Edits to a minibinder against RimM

The target was ribosome maturation factor RimM from Desulfococcus.

Target sequence: MKEEACFIIGKIIGVHGVRGNLKLYPHIESMALLEPGVTVYVGNPENTGATYAIRWAKPHHRTILLALDNVTDRDTAEALVGNDVFTEKSRLPVLEEGHYYWADLIGLAVRTTAFRELGIIASIFRTGSNDVYVIRDGKSEMLIPALASVVKNVDLKHGTMTVDLPEGLIPRD

Starting binder: SKGDALLAEAEEVLRAYLASEDEGESFQLRRKLYALIQMAYIQYKEEGDPANIAKIKYLNELMRKYFS

Every structure and outcome here was predicted by computer, and none was measured in an experiment.

The first mutant, K32E, was more likely to bind than the starting design, by the model. On the binder's helix 2, Lys32 had only grazed the target's Phe125 and Arg126. Glu32 formed a salt bridge with Arg62, hydrogen-bonded to Tyr25 and Thr127, and rested against Phe125 and Thr127. Closer packing and the removal of a positive charge near target arginines may both have helped. This mutant became the incumbent, the base for further edits.

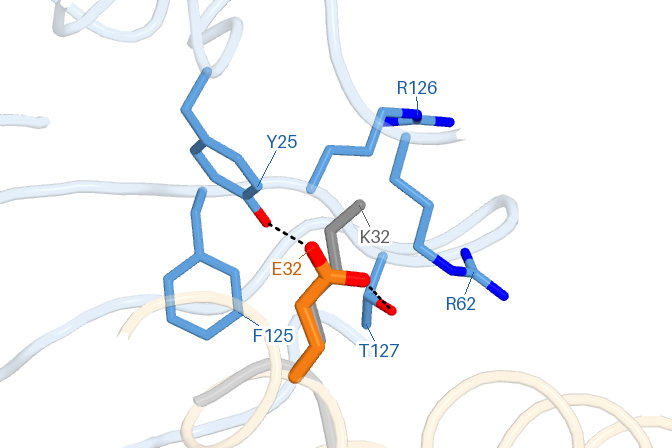
K32E, with the old binder laid onto the new pose: old side chain gray, new one orange, and target Tyr25, Arg62, Phe125 and Thr127 blue. Each close-up shows one of several predicted models, with close polar atoms joined by dashes; the text follows the consensus of the predictions, so the two can differ.

R31S lowered the predicted likelihood of binding and was dropped. Arg31, on helix 2, had paired with the target's Glu141 and lain across Phe125 and Val134. Serine reached only Phe125. The salt bridge and long side chain apparently outweighed any repulsion from the target's nearby Arg136.

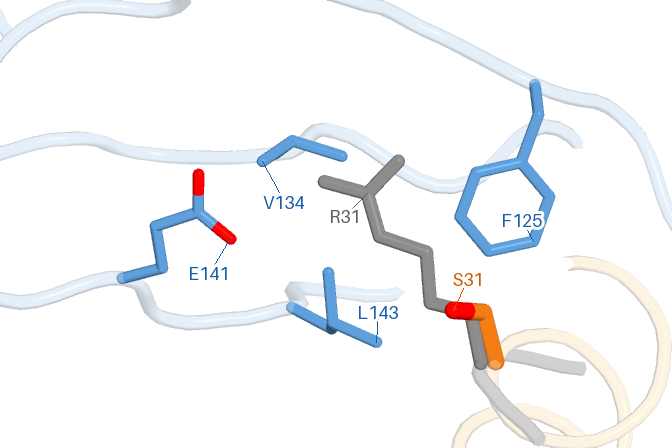
R31S beside target Phe125, Val134, Glu141 and Leu143.

L29R with E32M left the modelled chance of binding about the same, so the incumbent stayed. On helix 2, position 29 lost a faint contact with the target's Arg62. Met32 still lay against target Phe125 and Thr127 but lacked glutamate's salt bridge and hydrogen bonds, suggesting that those polar contacts were dispensable, although E32M was not tested alone.

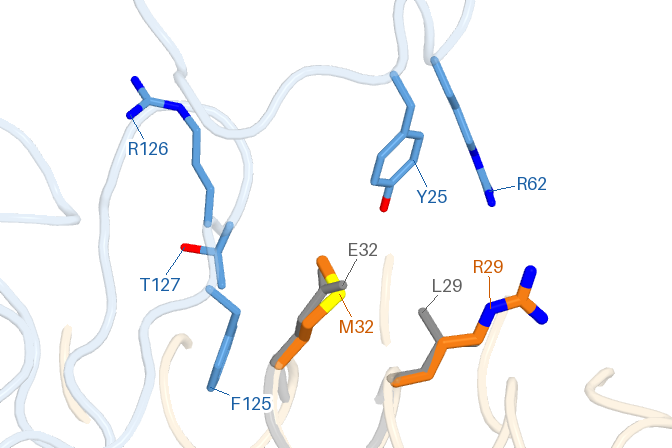
E32M and L29R near target Tyr25, Arg62, Phe125 and Thr127.

The M39F mutant was far less likely to bind, by the model, and was discarded. Met39, on helix 2, had fitted against the target's Asn130, Pro145 and Leu147. Phenylalanine exchanged Leu147 for Thr127 and Val132, and the binder's Glu32 lost its hydrogen bond to Thr127. The rigid ring probably suited this space less well than a flexible chain.

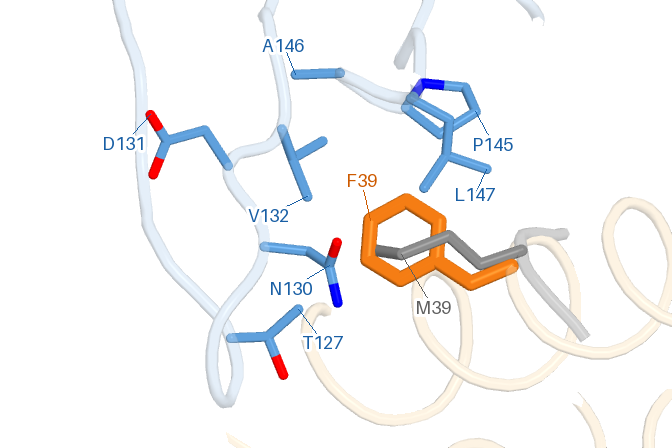
M39F among target Thr127, Asn130, Val132, Pro145 and Leu147.

Together, E12N and L29V made no appreciable difference to predicted binding, and neither was kept. Replacing Glu12 on helix 1 removed a salt bridge to the target's Arg62, Val29 made no lasting contact, and the binder's Glu32 lost its hydrogen bond to target Thr127. These interactions seemed to contribute little.

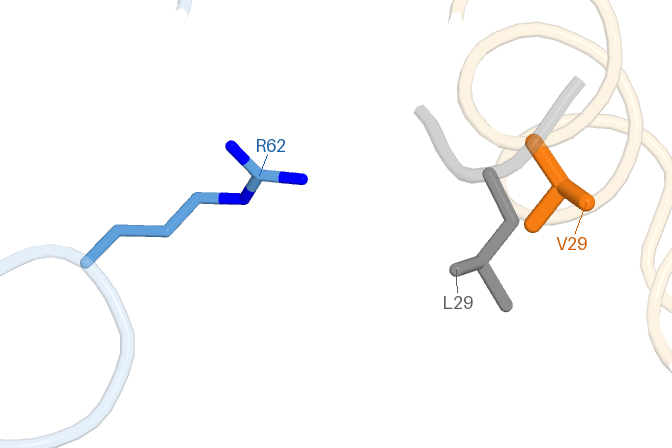
L29V near target Arg62.

A35L with Y41I made binding far less likely in the model, and the pair was rejected. On helix 2, Ala35 had sat against the target's Val132, while Tyr41 had covered Gly168 and Leu169 and hydrogen-bonded to the Gly168 backbone. The mutant could not be placed reliably on the target. Crowding at position 35 and loss of the tyrosine were both plausible causes.

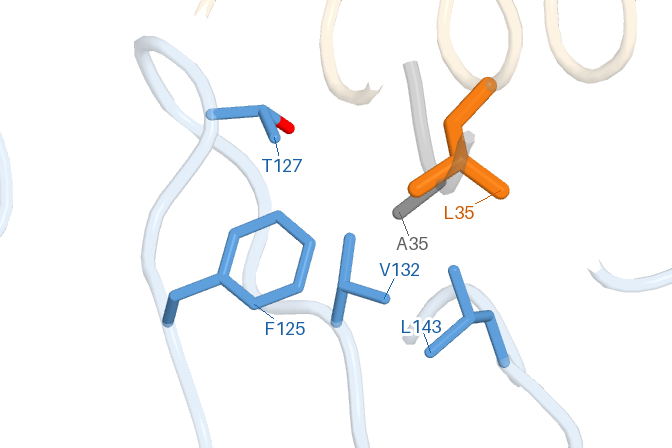
A35L with target Phe125, Thr127, Val132 and Leu143.

The model rated M39I with N60D less likely to bind, and the incumbent stood. Ile39 retained methionine's target partners. On helix 3, Asn60 had brushed the target's Leu169 and Ile170, and aspartate brushed only Leu169. Elsewhere, binder Glu32 lost its hydrogen bond to Thr127, and binder Tyr41 its packing against Gly168. A charge beside a hydrophobic loop may have been costly, but neither edit was isolated.

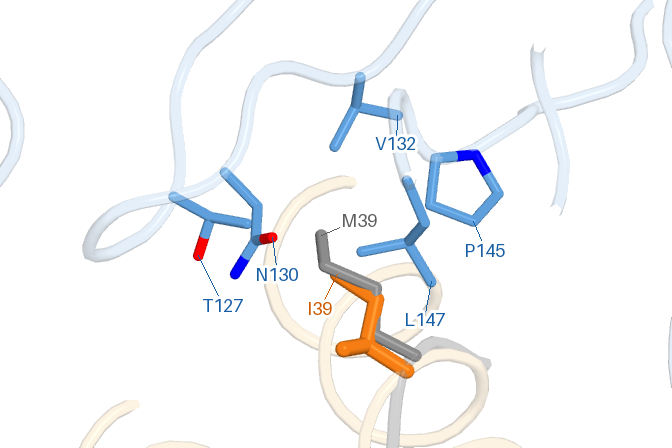
M39I against target Asn130, Pro145 and Leu147.

Y34K with N60Y raised the predicted likelihood of binding, and both edits entered the incumbent. On helix 2, Lys34 gave up tyrosine's contacts with the target's Arg172, including a backbone hydrogen bond, but kept Leu143 and added Pro171 and a salt bridge to Asp173. Tyr60 settled against target Leu169, and the binder's Tyr41 gained a hydrogen bond to the Glu167 backbone. Either edit could have improved the fit to the target's C-terminal loop.

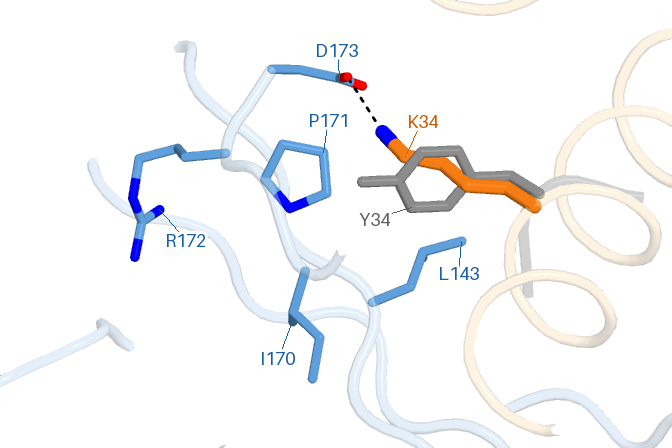
Y34K beside target Leu143, Pro171, Arg172 and Asp173.

With M39V and L59T, binding was far less likely by the model, so neither went forward. Val39 touched the target's Pro145 and Leu147 but not Asn130, and position 59, on helix 3, lost a slight contact with Leu169. The binder's Tyr41 also came away from target Glu167 and Gly168. Valine may have been too short, though the polar threonine could also have disturbed the fit.

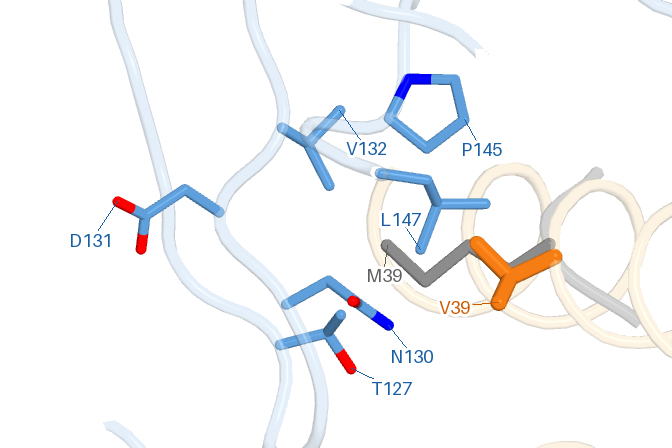
M39V among target Asn130, Pro145 and Leu147.

Y41K was predicted to be less likely to bind and was set aside. Tyr41 had lain along the target's Glu167, Gly168 and Leu169, hydrogen-bonding to the Glu167 backbone. Lysine found no stable partner, even with that glutamate nearby, and the binder's Tyr60 and Met63 also lost their hold on the loop. The ring probably helped position this loop against helix 3.

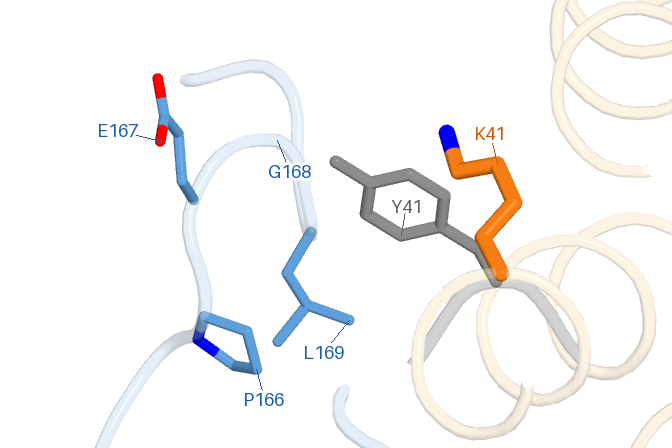
Y41K next to target Pro166, Glu167, Gly168 and Leu169.

A35R sharply reduced the modelled chance of binding, leaving the incumbent in place. The methyl group of Ala35 had nestled against the target's strand residues Phe125 and Val132, whereas arginine yielded no dependable arrangement of the complex. This tight, hydrophobic spot likely had no room for a long, charged side chain.

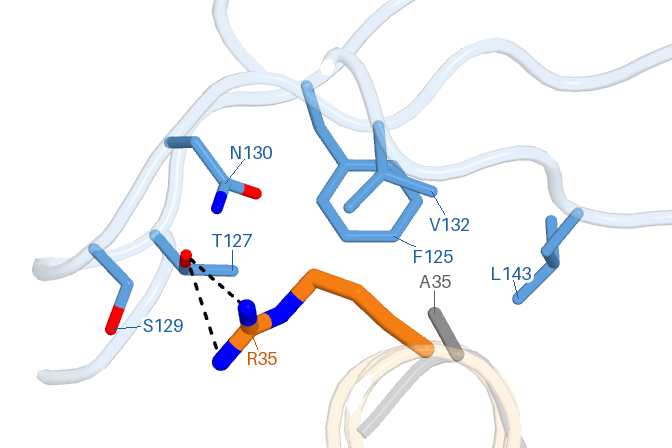
A35R with target Phe125, Thr127, Val132 and Leu143.

The mutant combining L6S, Q38Y and M39I was more likely to bind, by the model, and became the incumbent. On helix 2, Gln38 had hydrogen-bonded to the backbone of the target's Leu143 and Leu169. Tyr38 instead packed among Pro145, Leu169 and Pro171, a setting that suits an aromatic ring. Ile39 added contact with target Leu147, while position 6, on helix 1, lost a marginal one with Asn130. Tyr38 was a plausible source of the gain, but the edits were not separated.

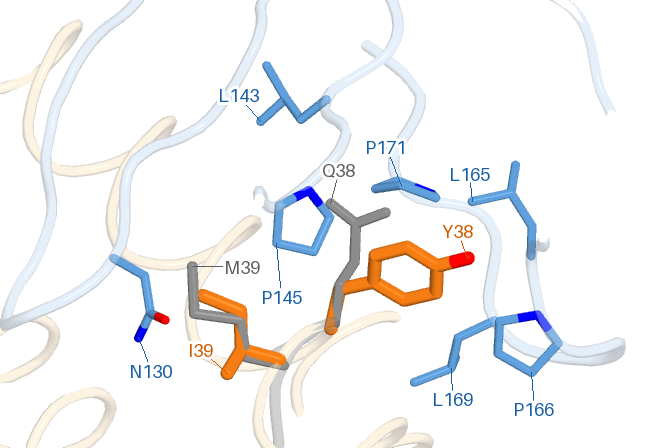
Q38Y and M39I near target Asn130, Pro145, Leu169 and Pro171.

Q28N left the design far less likely to bind in the prediction and was not retained. Gln28, on helix 2, had only skimmed the target's Arg62 and Phe125, and the shorter asparagine made no persistent contact. The binder shifted, its Tyr41 losing the Glu167 hydrogen bond and Gly168 contact, and its Tyr60 leaving Leu169. Glutamine's own light contacts did not explain so large an effect.

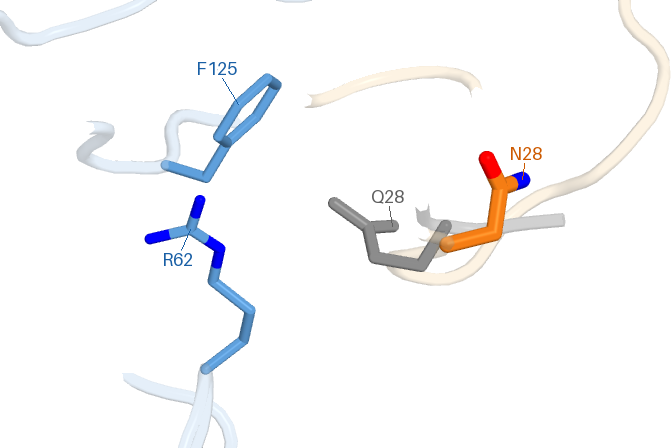
Q28N beside target Arg62 and Phe125.

Combining E9Q, E32L and A35N made binding far less likely, by the model, and the incumbent was unchanged. Glu9, on helix 1, had lightly touched the target's Gly128, Glu32 had paired with Arg62, and Ala35 had faced Phe125 and Val132. No trustworthy complex emerged for the mutant. That echoed the other enlargements of Ala35 and pointed to A35N, without clearing the accompanying edits.

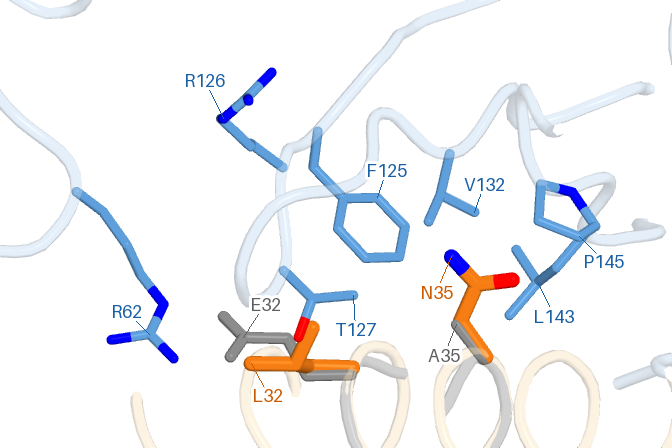
E32L and A35N, with the mutant laid onto the earlier design's pose, near target Arg62, Phe125, Thr127 and Val132.

L33F was about as likely to bind as the incumbent, by the model, and was not adopted. Neither side chain at this helix 2 position engaged the target consistently, and the contacts gained and lost elsewhere had no evident net effect.

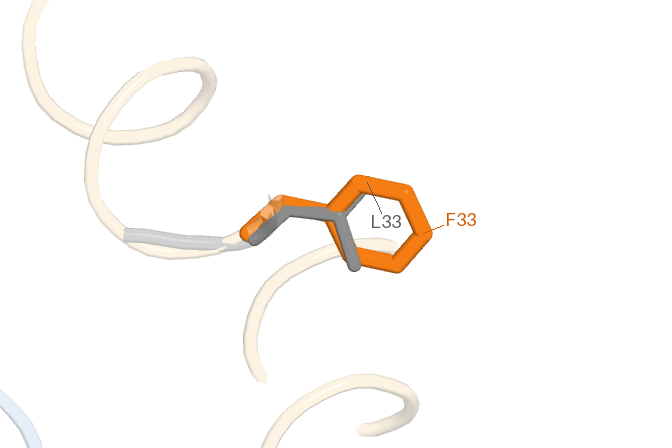
L33F, with no target residue close enough to be drawn.

M63R increased the predicted chance of binding and was carried forward. Met63, on helix 3, had leaned on the target's Leu169. Arginine preserved that contact and added hydrogen bonds to the backbone of Leu169 and Ile170, while the binder's Tyr38 gained one to the Pro166 backbone. Arginine's nonpolar stem and hydrogen-donating tip probably suited a loop offering both hydrophobic side chains and backbone carbonyls.

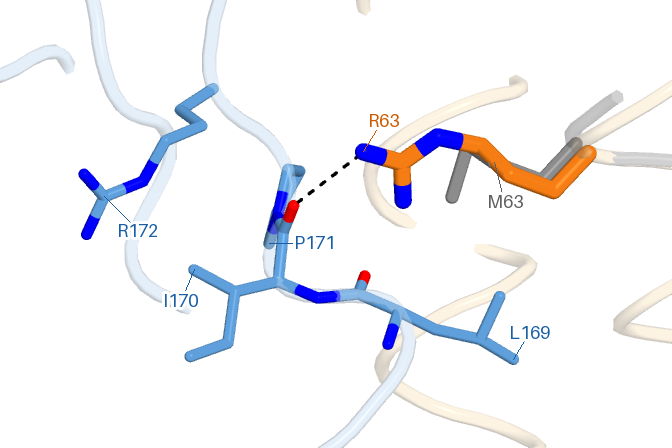
M63R against target Leu169, Ile170, Pro171 and Arg172.

By the model, Y38M was less likely to bind, so tyrosine stayed. Methionine still met the target's Pro145, Ile170 and Pro171 and added Leu143, but lost Leu169 and the Pro166 hydrogen bond. The binder's Lys34 and Arg63 also lost hydrogen bonds to the backbone of target Arg172 and Leu169, respectively. Hydrophobic bulk alone apparently could not replace the ring and its hydroxyl.

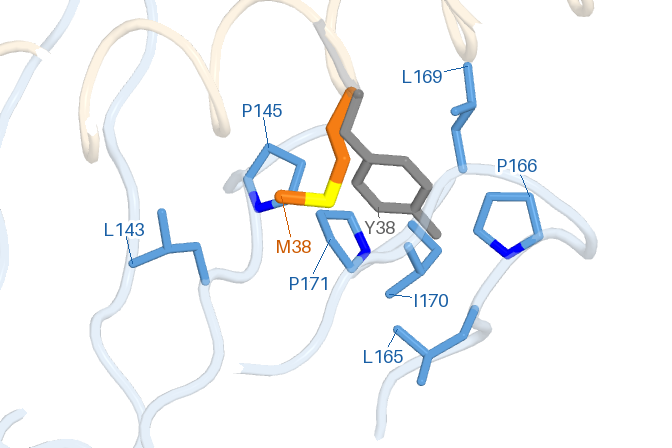
Y38M among target Leu143, Pro145, Pro166, Leu169 and Pro171.

The best design overall carried L6S, K32E, Y34K, Q38Y, M39I, N60Y and M63R. It was far more likely to bind than the starting design, by the model, and its interface was predicted with confidence.

Final binder: SKGDASLAEAEEVLRAYLASEDEGESFQLRRELKALIYIAYIQYKEEGDPANIAKIKYLYELRRKYFS

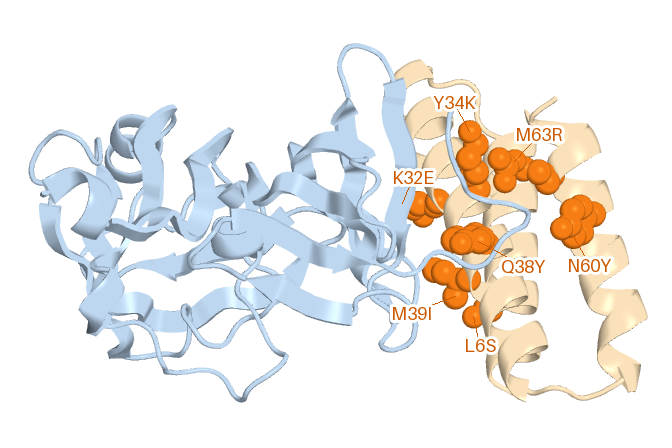
The final complex, with the target pale blue, the binder pale orange and side chains that differ from the start as orange spheres.

The predictions favored a binder whose helix 2 lay across the target's strands and, with helix 3, held the C-terminal loop. Against the strands, they favored a long, basic Arg31 reaching target Glu141, a small Ala35 over Val132, and a residue at 32 that packed against Phe125 and Thr127, such as glutamate. At the loop, they favored tyrosines at binder positions 38 and 41 and arginine at 63, each combining packing with hydrogen bonding to the target's backbone. Lys34 and Tyr60 were supported only as a pair, and position 39 accommodated methionine or, alongside Tyr38, isoleucine. The predictions argued against enlarging Ala35, shortening Gln28 or Arg31, replacing Tyr38 or Tyr41, and placing phenylalanine or possibly valine at 39.